Design review of a minibinder against the transcriptional regulator SlyA

The target was the transcriptional regulator SlyA from Oscillospiraceae.

Target sequence: MSSTCQSDHLGRLLGQCEHRMRMVMDRSLRQYGVTPVQCRALMYLHRQPEPVTQRQLEQYMAVKPSTINGIVGRLEEKGLLTRDACQQDARCRVLRLTEEGRRFRSDFIRIAQKTNRQMEQGFSPEELATLHRYLERVAQNLAAQMEETEL

Starting binder sequence: SLLSGLSVLQQFFFYSFTSMLLLDTMKEAPSELYEDVLRVFRGDDPGDDDDDRRRHRRALRIVREDFEILYSFVTDDDD

The two are predicted to dock like this:
Amino acid sequence: MSSTCQSDHLGRLLGQCEHRMRMVMDRSLRQYGVTPVQCRALMYLHRQPEPVTQRQLEQYMAVKPSTINGIVGRLEEKGLLTRDACQQDARCRVLRLTEEGRRFRSDFIRIAQKTNRQMEQGFSPEELATLHRYLERVAQNLAAQMEETEL
Amino acid sequence: SLLSGLSVLQQFFFYSFTSMLLLDTMKEAPSELYEDVLRVFRGDDPGDDDDDRRRHRRALRIVREDFEILYSFVTDDDD
């Protein structure tokens, strides 16, 4: 029995949990009707206080020019945003979230909360509190090592 | 840092979720940029020349901006 496997074992378990959480979130978003790319675009549009041009979204998304038009088109088809010509330039496009697009934030938060409850399934409240404290201890131990051993 | 005000579980969520959104998007980006973002998530050091450092800084800005957007998206108190 190797004592050196315990820290490797913990790291592998945390990595597996992280990977599986990503898979569950991706599935949940697709069942809701959006892809990760679409979700990312909606989050950006939601944060902006003014209508956003398609060029601004393209720059943020860092995707190829041909790809952004398809992303926006699919979001428009789903009724999550509208696309209009800019007043001074018909080649410019202005994007606006619809009411359903704005509701995506609350729906996303609900999906995230459901995913968290799924991870916590089967634990008592006391067990969850202990798990949280232990995970915080692991994070603190790692933070202390980073301060002692230069990055 | 932005993440220092979050619990460990919230930080785990933000890291995992941001990685998913960005890496899936980067499959549609130029391959060079995609690789640069992958290096950031792997924790790889940049190369030593000026181009390597410049590309690394660009990738870091992209990742940081995504964290800021997700943080705002889930922590905004506007109902």
């Amino acid at each position: 029995m190797s004592s050196t496997c315990q820290s490797d074992h913990l790291g592998r378990l945390l990595g597996q949990c992280e990977h599986r959480m990503r898979m569950v979130m991706d599935r949940s978003l697709r069942q809701y009707g959006v892809t990760p790319v679409q979700c990312r675009a909606l989050m950006y549009l939601h944060r902006q206080p003014e209508p956003v041009t398609q060029r601004q979204l393209e720059q943020y998304m860092a995707v190829k020019p041909s790809t952004i038009n398809g992303i926006v088109g699919r979001l428009e088809e789903k009724g999550l945003l509208t696309r209009d010509a800019c007043q001074q330039d018909a080649r410019c496009r202005v994007l606006r979230l619809t009411e359903e697009g704005r509701r995506f934030r609350s729906d996303f938060i609900r999906i995230a909360q459901k995913t968290n409850r799924q991870m916590e399934q089967g634990f008592s409240p006391e067990e969850l509190a202990t798990l949280h404290r232990y995970l915080e201890r692991v994070a603190q131990n790692l933070a202390a090592q980073m301060e002692e051993t230069e990055l | 840092s932005l993440l220092s005000g979050l619990s460990v579980l919230q930080q785990f969520f933000f890291y995992s979720f941001t990685s998913m959104l960005l890496l899936d998007t980067m499959k549609e980006a130029p391959s060079e940029l995609y690789e640069d973002v992958l290096r950031v998530f792997r924790g790889d050091d940049p190369g030593d020349d000026d181009d390597d450092r410049r590309r690394h800084r660009r990738a870091l800005r992209i990742v940081r901006e995504d964290f800021e957007i997700l943080y705002s998206f889930v922590t905004d108190d506007d109902d």

However plausible they look, the structures and binding effects described here were computed rather than measured.

The first mutant, Phe14→Val + Pro30→Asn, was level with the starting design by the score. Binder position 14, in the first helix, had no lasting contact with the target as either residue. In the following loop, Pro30 had only grazed the target's Ala62 and Lys64, whereas the asparagine formed a hydrogen bond to the Ala62 backbone. Any benefit may have been offset by the binder's Asp24 coming close to the like-charged target Asp26. The start remained the working design.

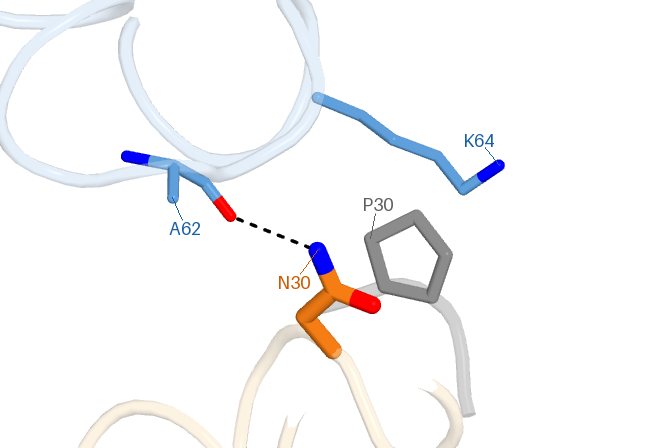
Pro30→Asn beside target Ala62 and Lys64, with the old side chain in gray, the new one in orange and target residues in blue. Throughout, dashed lines are the polar contacts of just the one model drawn; the description keeps to bonds found in a majority of the models.

Phe12→Tyr was predicted to bind more weakly and was dropped. From the first helix, the phenylalanine had rested against the target's Cys17, Glu18 and Met21, but the tyrosine only brushed Glu18. The binder's Leu9 also lost contact with target His132. The added hydroxyl probably made the ring too long or too polar for this spot.

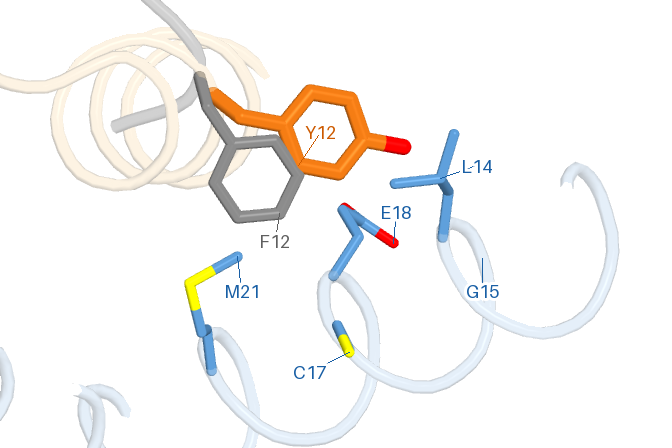
Phe12→Tyr with target Leu14, Gly15, Cys17, Glu18 and Met21.

Met20→Ser was also inferior by the score. The methionine, further along the first helix, had lain across the target's Arg22, Met25 and Asp26, and serine reached only Arg22. A long, flexible side chain can cover both a neighbouring methionine and the carbon stems of charged residues, and losing that cover was the likely cost. Met20 was kept.

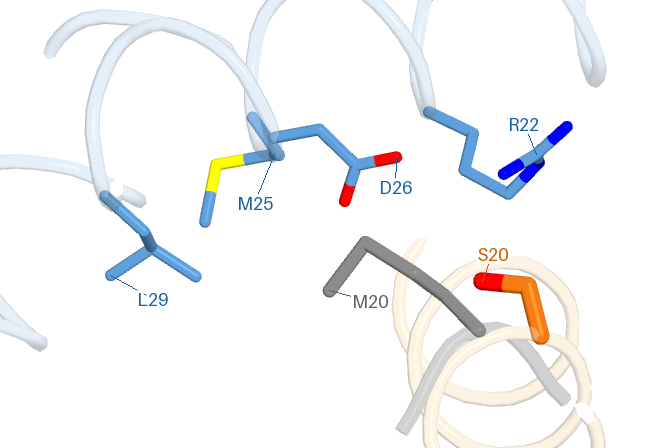
Met20→Ser with target Arg22, Met25, Asp26 and Leu29.

Phe13→Met + Asp76→Glu left predicted affinity about where it was. In the first helix, Phe13 had touched the target's Met21, Met25 and Ala112. The methionine held on to Met21 and turned to Asn116 and Met119, apparently trading one patch for another. Binder position 76, in the terminal loop, bonded to target Arg105 through its backbone, which either acid could do. Neither replacement was adopted.

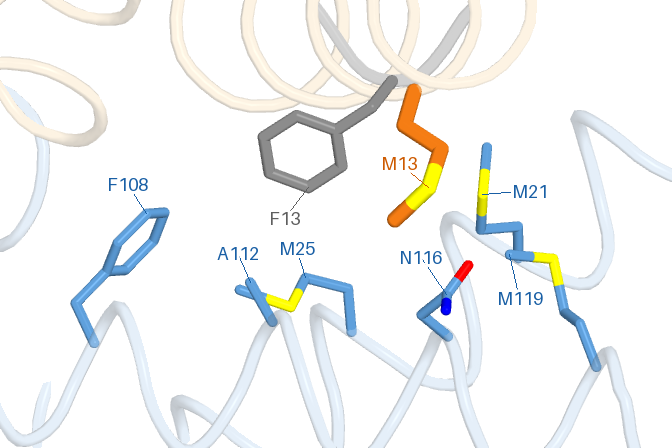
Phe13→Met with target Met21, Met25, Phe108, Ala112, Asn116 and Met119.

For Ser16→Ala, the predicted effect was neutral. This first-helix serine had formed hydrogen bonds with the target's Glu18, including its backbone. Alanine gave those up and leaned against target Met21 instead. The bonds therefore seemed to be worth no more than a small nonpolar contact, perhaps because a hydroxyl and a carboxylate can bond just as well to water. The working design was unchanged.

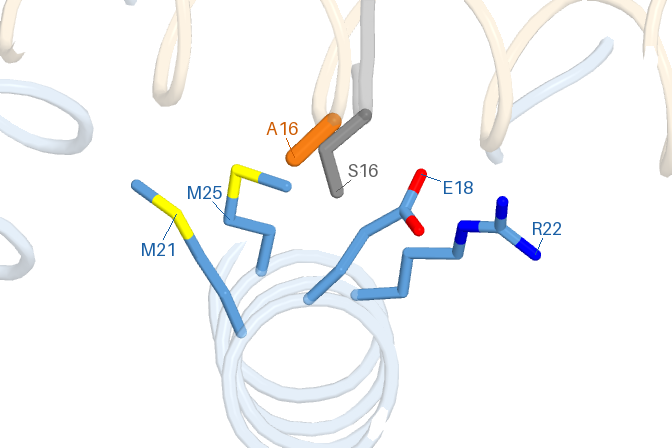
Ser16→Ala with target Glu18, Met21, Arg22 and Met25.

Val8→Ala + Leu22→Met was expected to be a weaker binder and was set aside. Early in the first helix, Val8 had met the target's Leu135, Glu136 and Ala139, and the shorter alanine no longer reached Ala139. Binder position 22 only skimmed target Arg40, before and after. The lost packing at position 8 was the more obvious explanation, although the replacements were not tested separately.

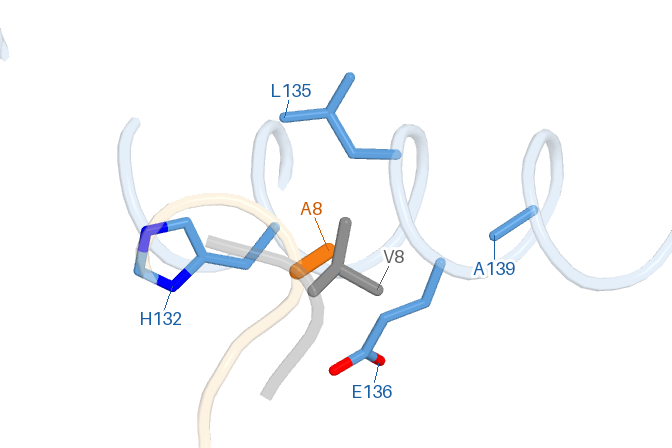
Val8→Ala with target His132, Leu135, Glu136 and Ala139.

Ile62→Val + Asp66→Glu, both in the binder's third helix, was expected to reduce affinity. Ile62 had been in marginal contact with the target's Arg40 and Ala62, and valine lost even that. Glu66 preserved the aspartate's salt bridge to target Arg40 and its hydrogen bond to target Tyr60. The binder's Met26 left Ala62, but other contacts appeared, so the contacts gave no clear reason for the decline. The pair was discarded.

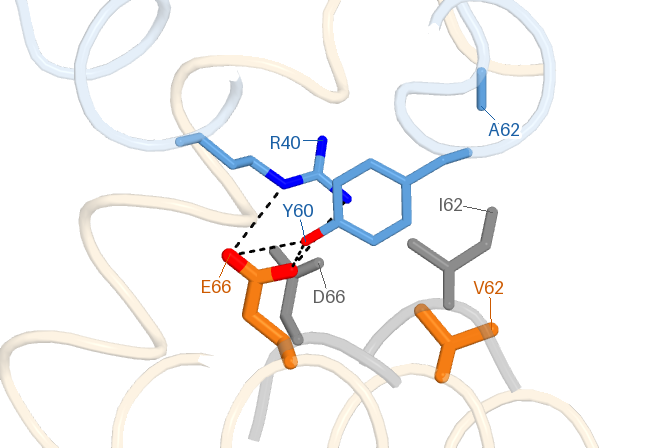
Asp66→Glu and Ile62→Val with target Arg40, Tyr60 and Ala62.

Ser16→Tyr + Asp66→Val was predicted to bind far more weakly than the working design. Tyr16 still touched the target's Glu18 but made none of the serine's hydrogen bonds. Val66, uncharged and unable to hydrogen-bond through its side chain, lost the links to target Arg40 and Tyr60 and made only glancing contact with them. Crowding at position 16 and the missing salt bridge could both have contributed, and neither replacement was kept.

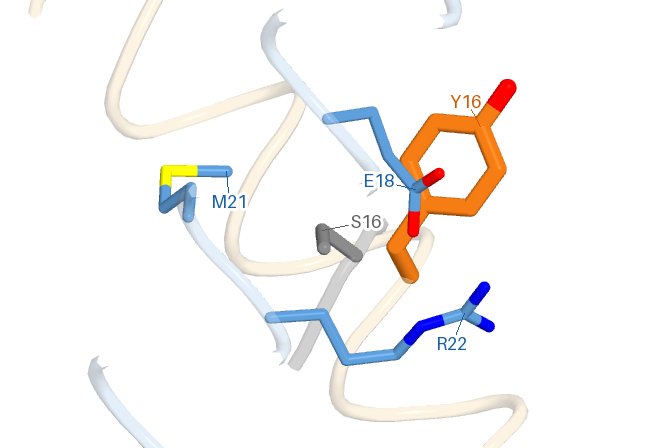
Ser16→Tyr with target Glu18, Met21 and Arg22.

Ser16→Thr was predicted to bind more tightly. The threonine did not retain the serine's hydrogen bonds in this model, but it nestled against the target's Glu18, Met21 and Arg22. Its extra methyl group seemed to fill space that serine and alanine had left open, without the bulk of tyrosine. This agreed with the earlier sign that the serine's bonds were dispensable. The Thr16 mutant became the working design.

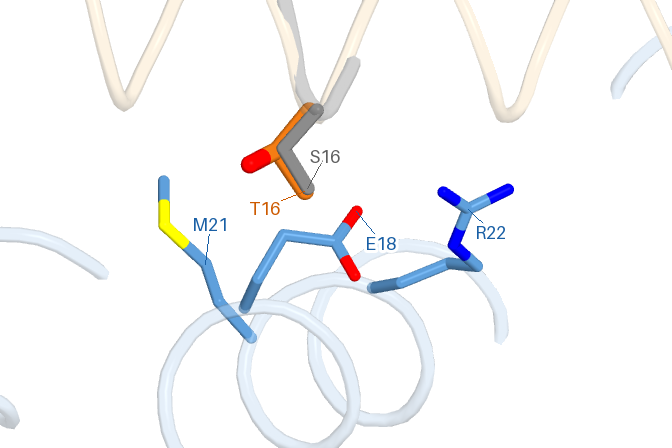
Ser16→Thr with target Glu18, Met21 and Arg22.

Glu65→Gln + Leu70→Ala, in the third helix, was neither superior nor inferior by the score. Gln65 lay against the target's Tyr60 just as the glutamate had, suggesting that this contact did not need a charge. Leu70 had pressed on target Met43 and Phe108, while alanine hardly reached Met43. The binder's Phe13 and Phe17 picked up contacts, the latter with Met43 itself, which may have compensated. The working design stayed as it was.

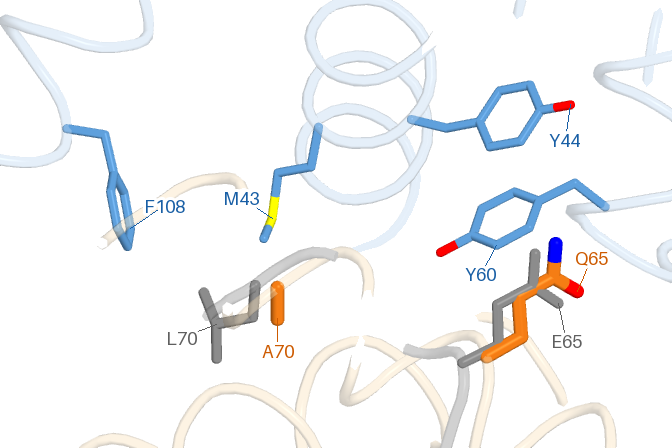
Leu70→Ala and Glu65→Gln with target Met43, Tyr44, Tyr60 and Phe108.

Phe12→Leu + Asp24→Glu, both in the first helix, was expected to enhance affinity. Leu12 kept the phenylalanine's contacts with the target's Glu18 and Met21, though not Cys17, and Glu24 sat against target Pro36 as the aspartate had. Elsewhere, binder Thr16 gained a hydrogen bond to Glu18, Phe17 regained target Leu29, and Leu21 reached target Arg40. The helix may have seated better with a smaller residue at position 12 or with glutamate, a better helix former than aspartate, at 24. Neither could be credited alone, and both joined Thr16 in the working design.

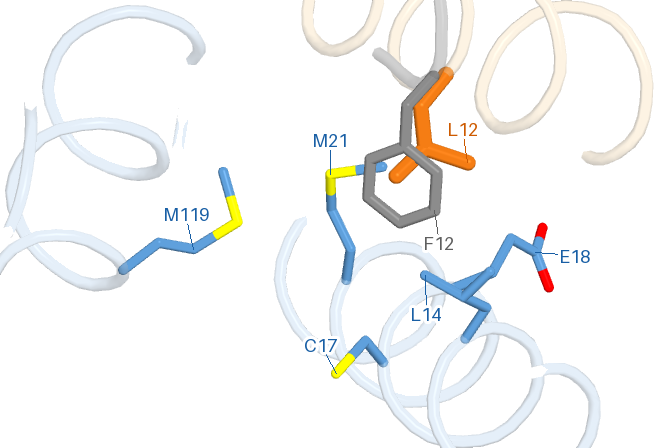
Phe12→Leu with target Leu14, Cys17, Glu18, Met21 and Met119.

The predicted effect of Val8→Tyr was negative. In the working design, the valine fitted against the target's Leu135 and Glu136, and its backbone formed a hydrogen bond to Glu136. Tyrosine lost these and touched only target Ala139, while binder Thr16 lost its bond to Glu18. The ring was probably too large to sit where the valine had, so Val8 stayed.

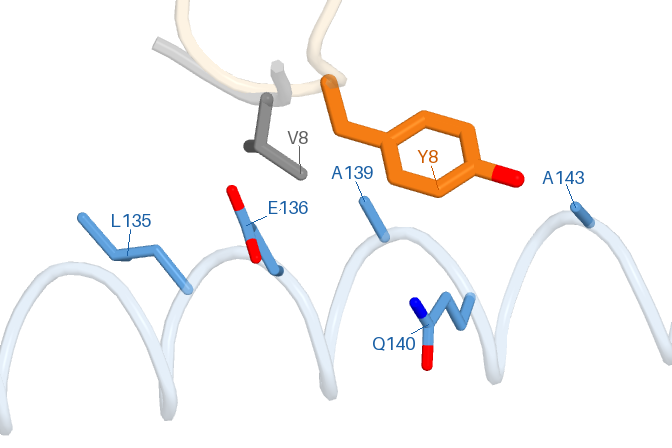
Val8→Tyr with target Leu135, Glu136, Ala139, Gln140 and Ala143.

Leu3→Gln + Phe17→Tyr was expected to be a much weaker binder and was rejected. Position 3, in the binder's opening loop, had no stable target contact in either form. Phe17, in the first helix, had sat among the target's Met25, Leu29 and Phe108, and tyrosine lost Leu29. The backbone hydrogen bonds from binder Val8 to target Glu136 and from binder Glu68 to target Arg47 also disappeared. Forcing a hydroxyl into this greasy site was the likelier cause, though it was not tested alone.

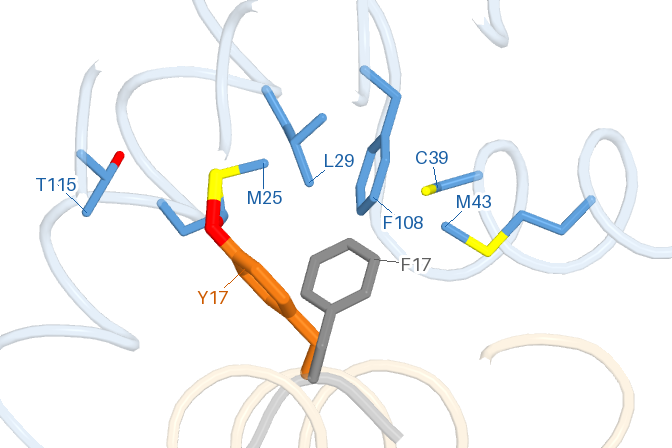
Phe17→Tyr with target Met25, Leu29, Cys39, Met43, Phe108 and Thr115.

Asp77→Gln made no appreciable difference to predicted binding. This residue in the binder's acidic tail was only in fleeting contact with the target's Arg105, and the same held for glutamine. Its charge appeared to add little at the edge of the interface, and the replacement was not carried forward.

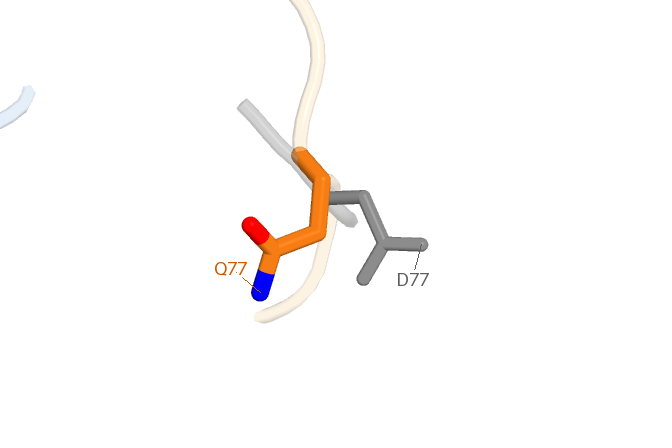
Asp77→Gln, with no target residue near enough to be drawn.

With Ile69→Val, the binder was predicted to bind more weakly. Both side chains reached from the third helix to the target's Met43, Tyr44, Arg47 and Tyr60, and the only contact lost was the neighbouring Glu68 backbone bond to Arg47. Valine is shorter by a carbon and less comfortable in a helix, so it may have filled the same site more loosely. Ile69 was retained.

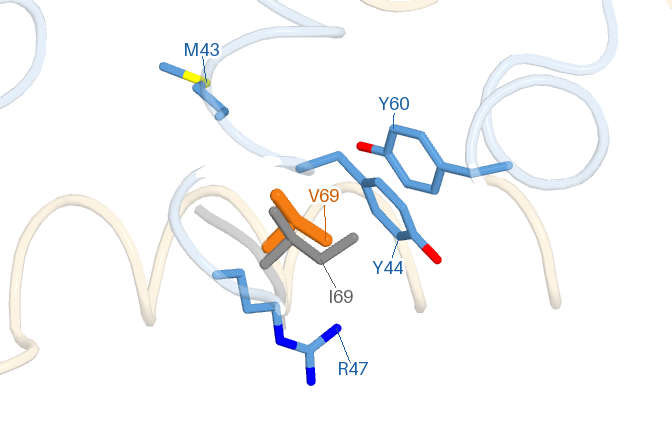
Ile69→Val with target Met43, Tyr44, Arg47 and Tyr60.

Asp66→Phe proved inferior by the score. The ring lay against the target's Arg40 and Met43, but it could form neither the salt bridge to Arg40 nor the hydrogen bond to target Tyr60. Binder Thr16, Phe17 and Leu21 also lost packing contacts. The new nonpolar contact apparently did not repay the loss of the polar ones, and the mutant was dropped.

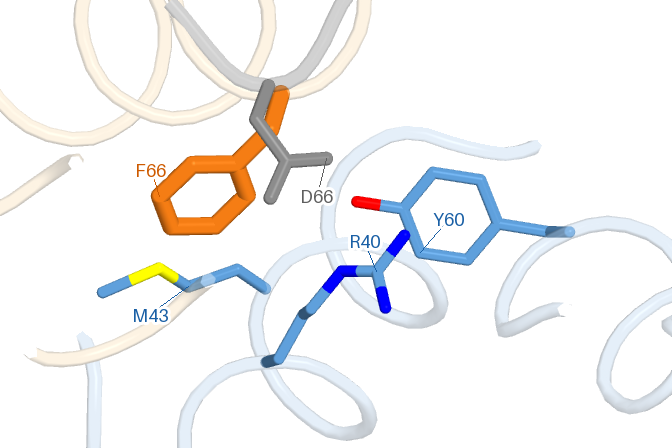
Asp66→Phe with target Arg40, Met43 and Tyr60.

Asp66→Glu, this time alone, was expected to reduce affinity and was not kept. Once again, glutamate maintained the links to the target's Arg40 and Tyr60, while binder Thr16 lost its bond to target Glu18 and gained contact with Met25. The local contacts did not explain the result. The longer side chain may have paid more to hold the same geometry, which suggested that length mattered here as well as charge.

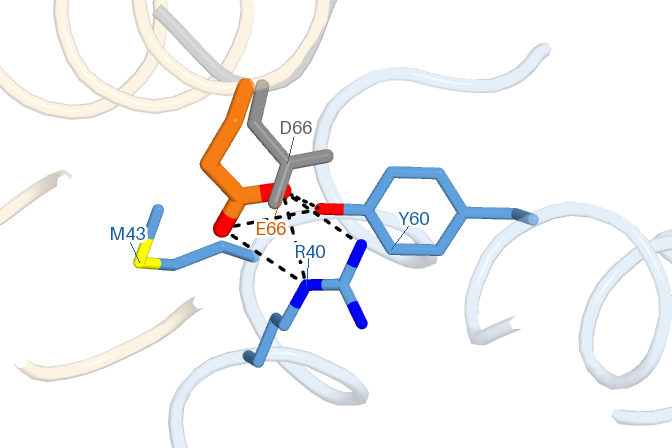
Asp66→Glu with target Arg40, Met43 and Tyr60.

The best design overall carried Phe12→Leu + Ser16→Thr + Asp24→Glu. It was far superior to the start by the score, and its interface was predicted with confidence.

Final binder sequence: SLLSGLSVLQQLFFYTFTSMLLLETMKEAPSELYEDVLRVFRGDDPGDDDDDRRRHRRALRIVREDFEILYSFVTDDDD

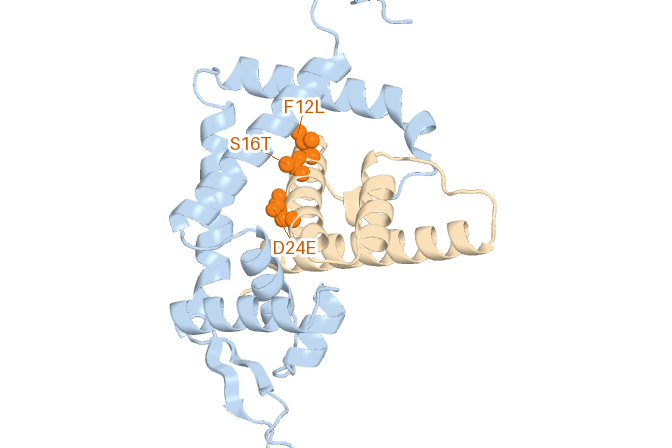
The whole final complex, with the target in pale blue, the binder in pale orange and the side chains that differ from the start as orange spheres.

The predictions favored a closely fitted, mostly nonpolar face on the binder's first helix. That meant a compact valine at 8 against target Leu135 and Glu136, leucine at 12 and threonine at 16 against Glu18 and Met21, phenylalanine at 17 among Met25, Leu29 and Phe108, and a long methionine at 20 over Arg22 and Asp26. Leucine at 12 was supported only together with glutamate at 24. On the third helix, they favored a short acid at 66 for target Arg40 and Tyr60, and isoleucine at 69 for the patch around Met43 and Tyr44. Binder Leu21, against target Pro36, Cys39 and Met43, and Phe73, against His46, Phe104 and Phe108, also made broad contact but were never varied.

The predictions argued against tyrosine at binder positions 8 and 12 and, on evidence from paired replacements, at 16 and 17. They also disfavored shortening the side chains at 20, 69 and probably 8, and every tested substitute for Asp66. Position 77 tolerated change, as did 13, 14, 30, 65, 70 and 76 in the pairs tried, making these the places where the predictions left the most freedom.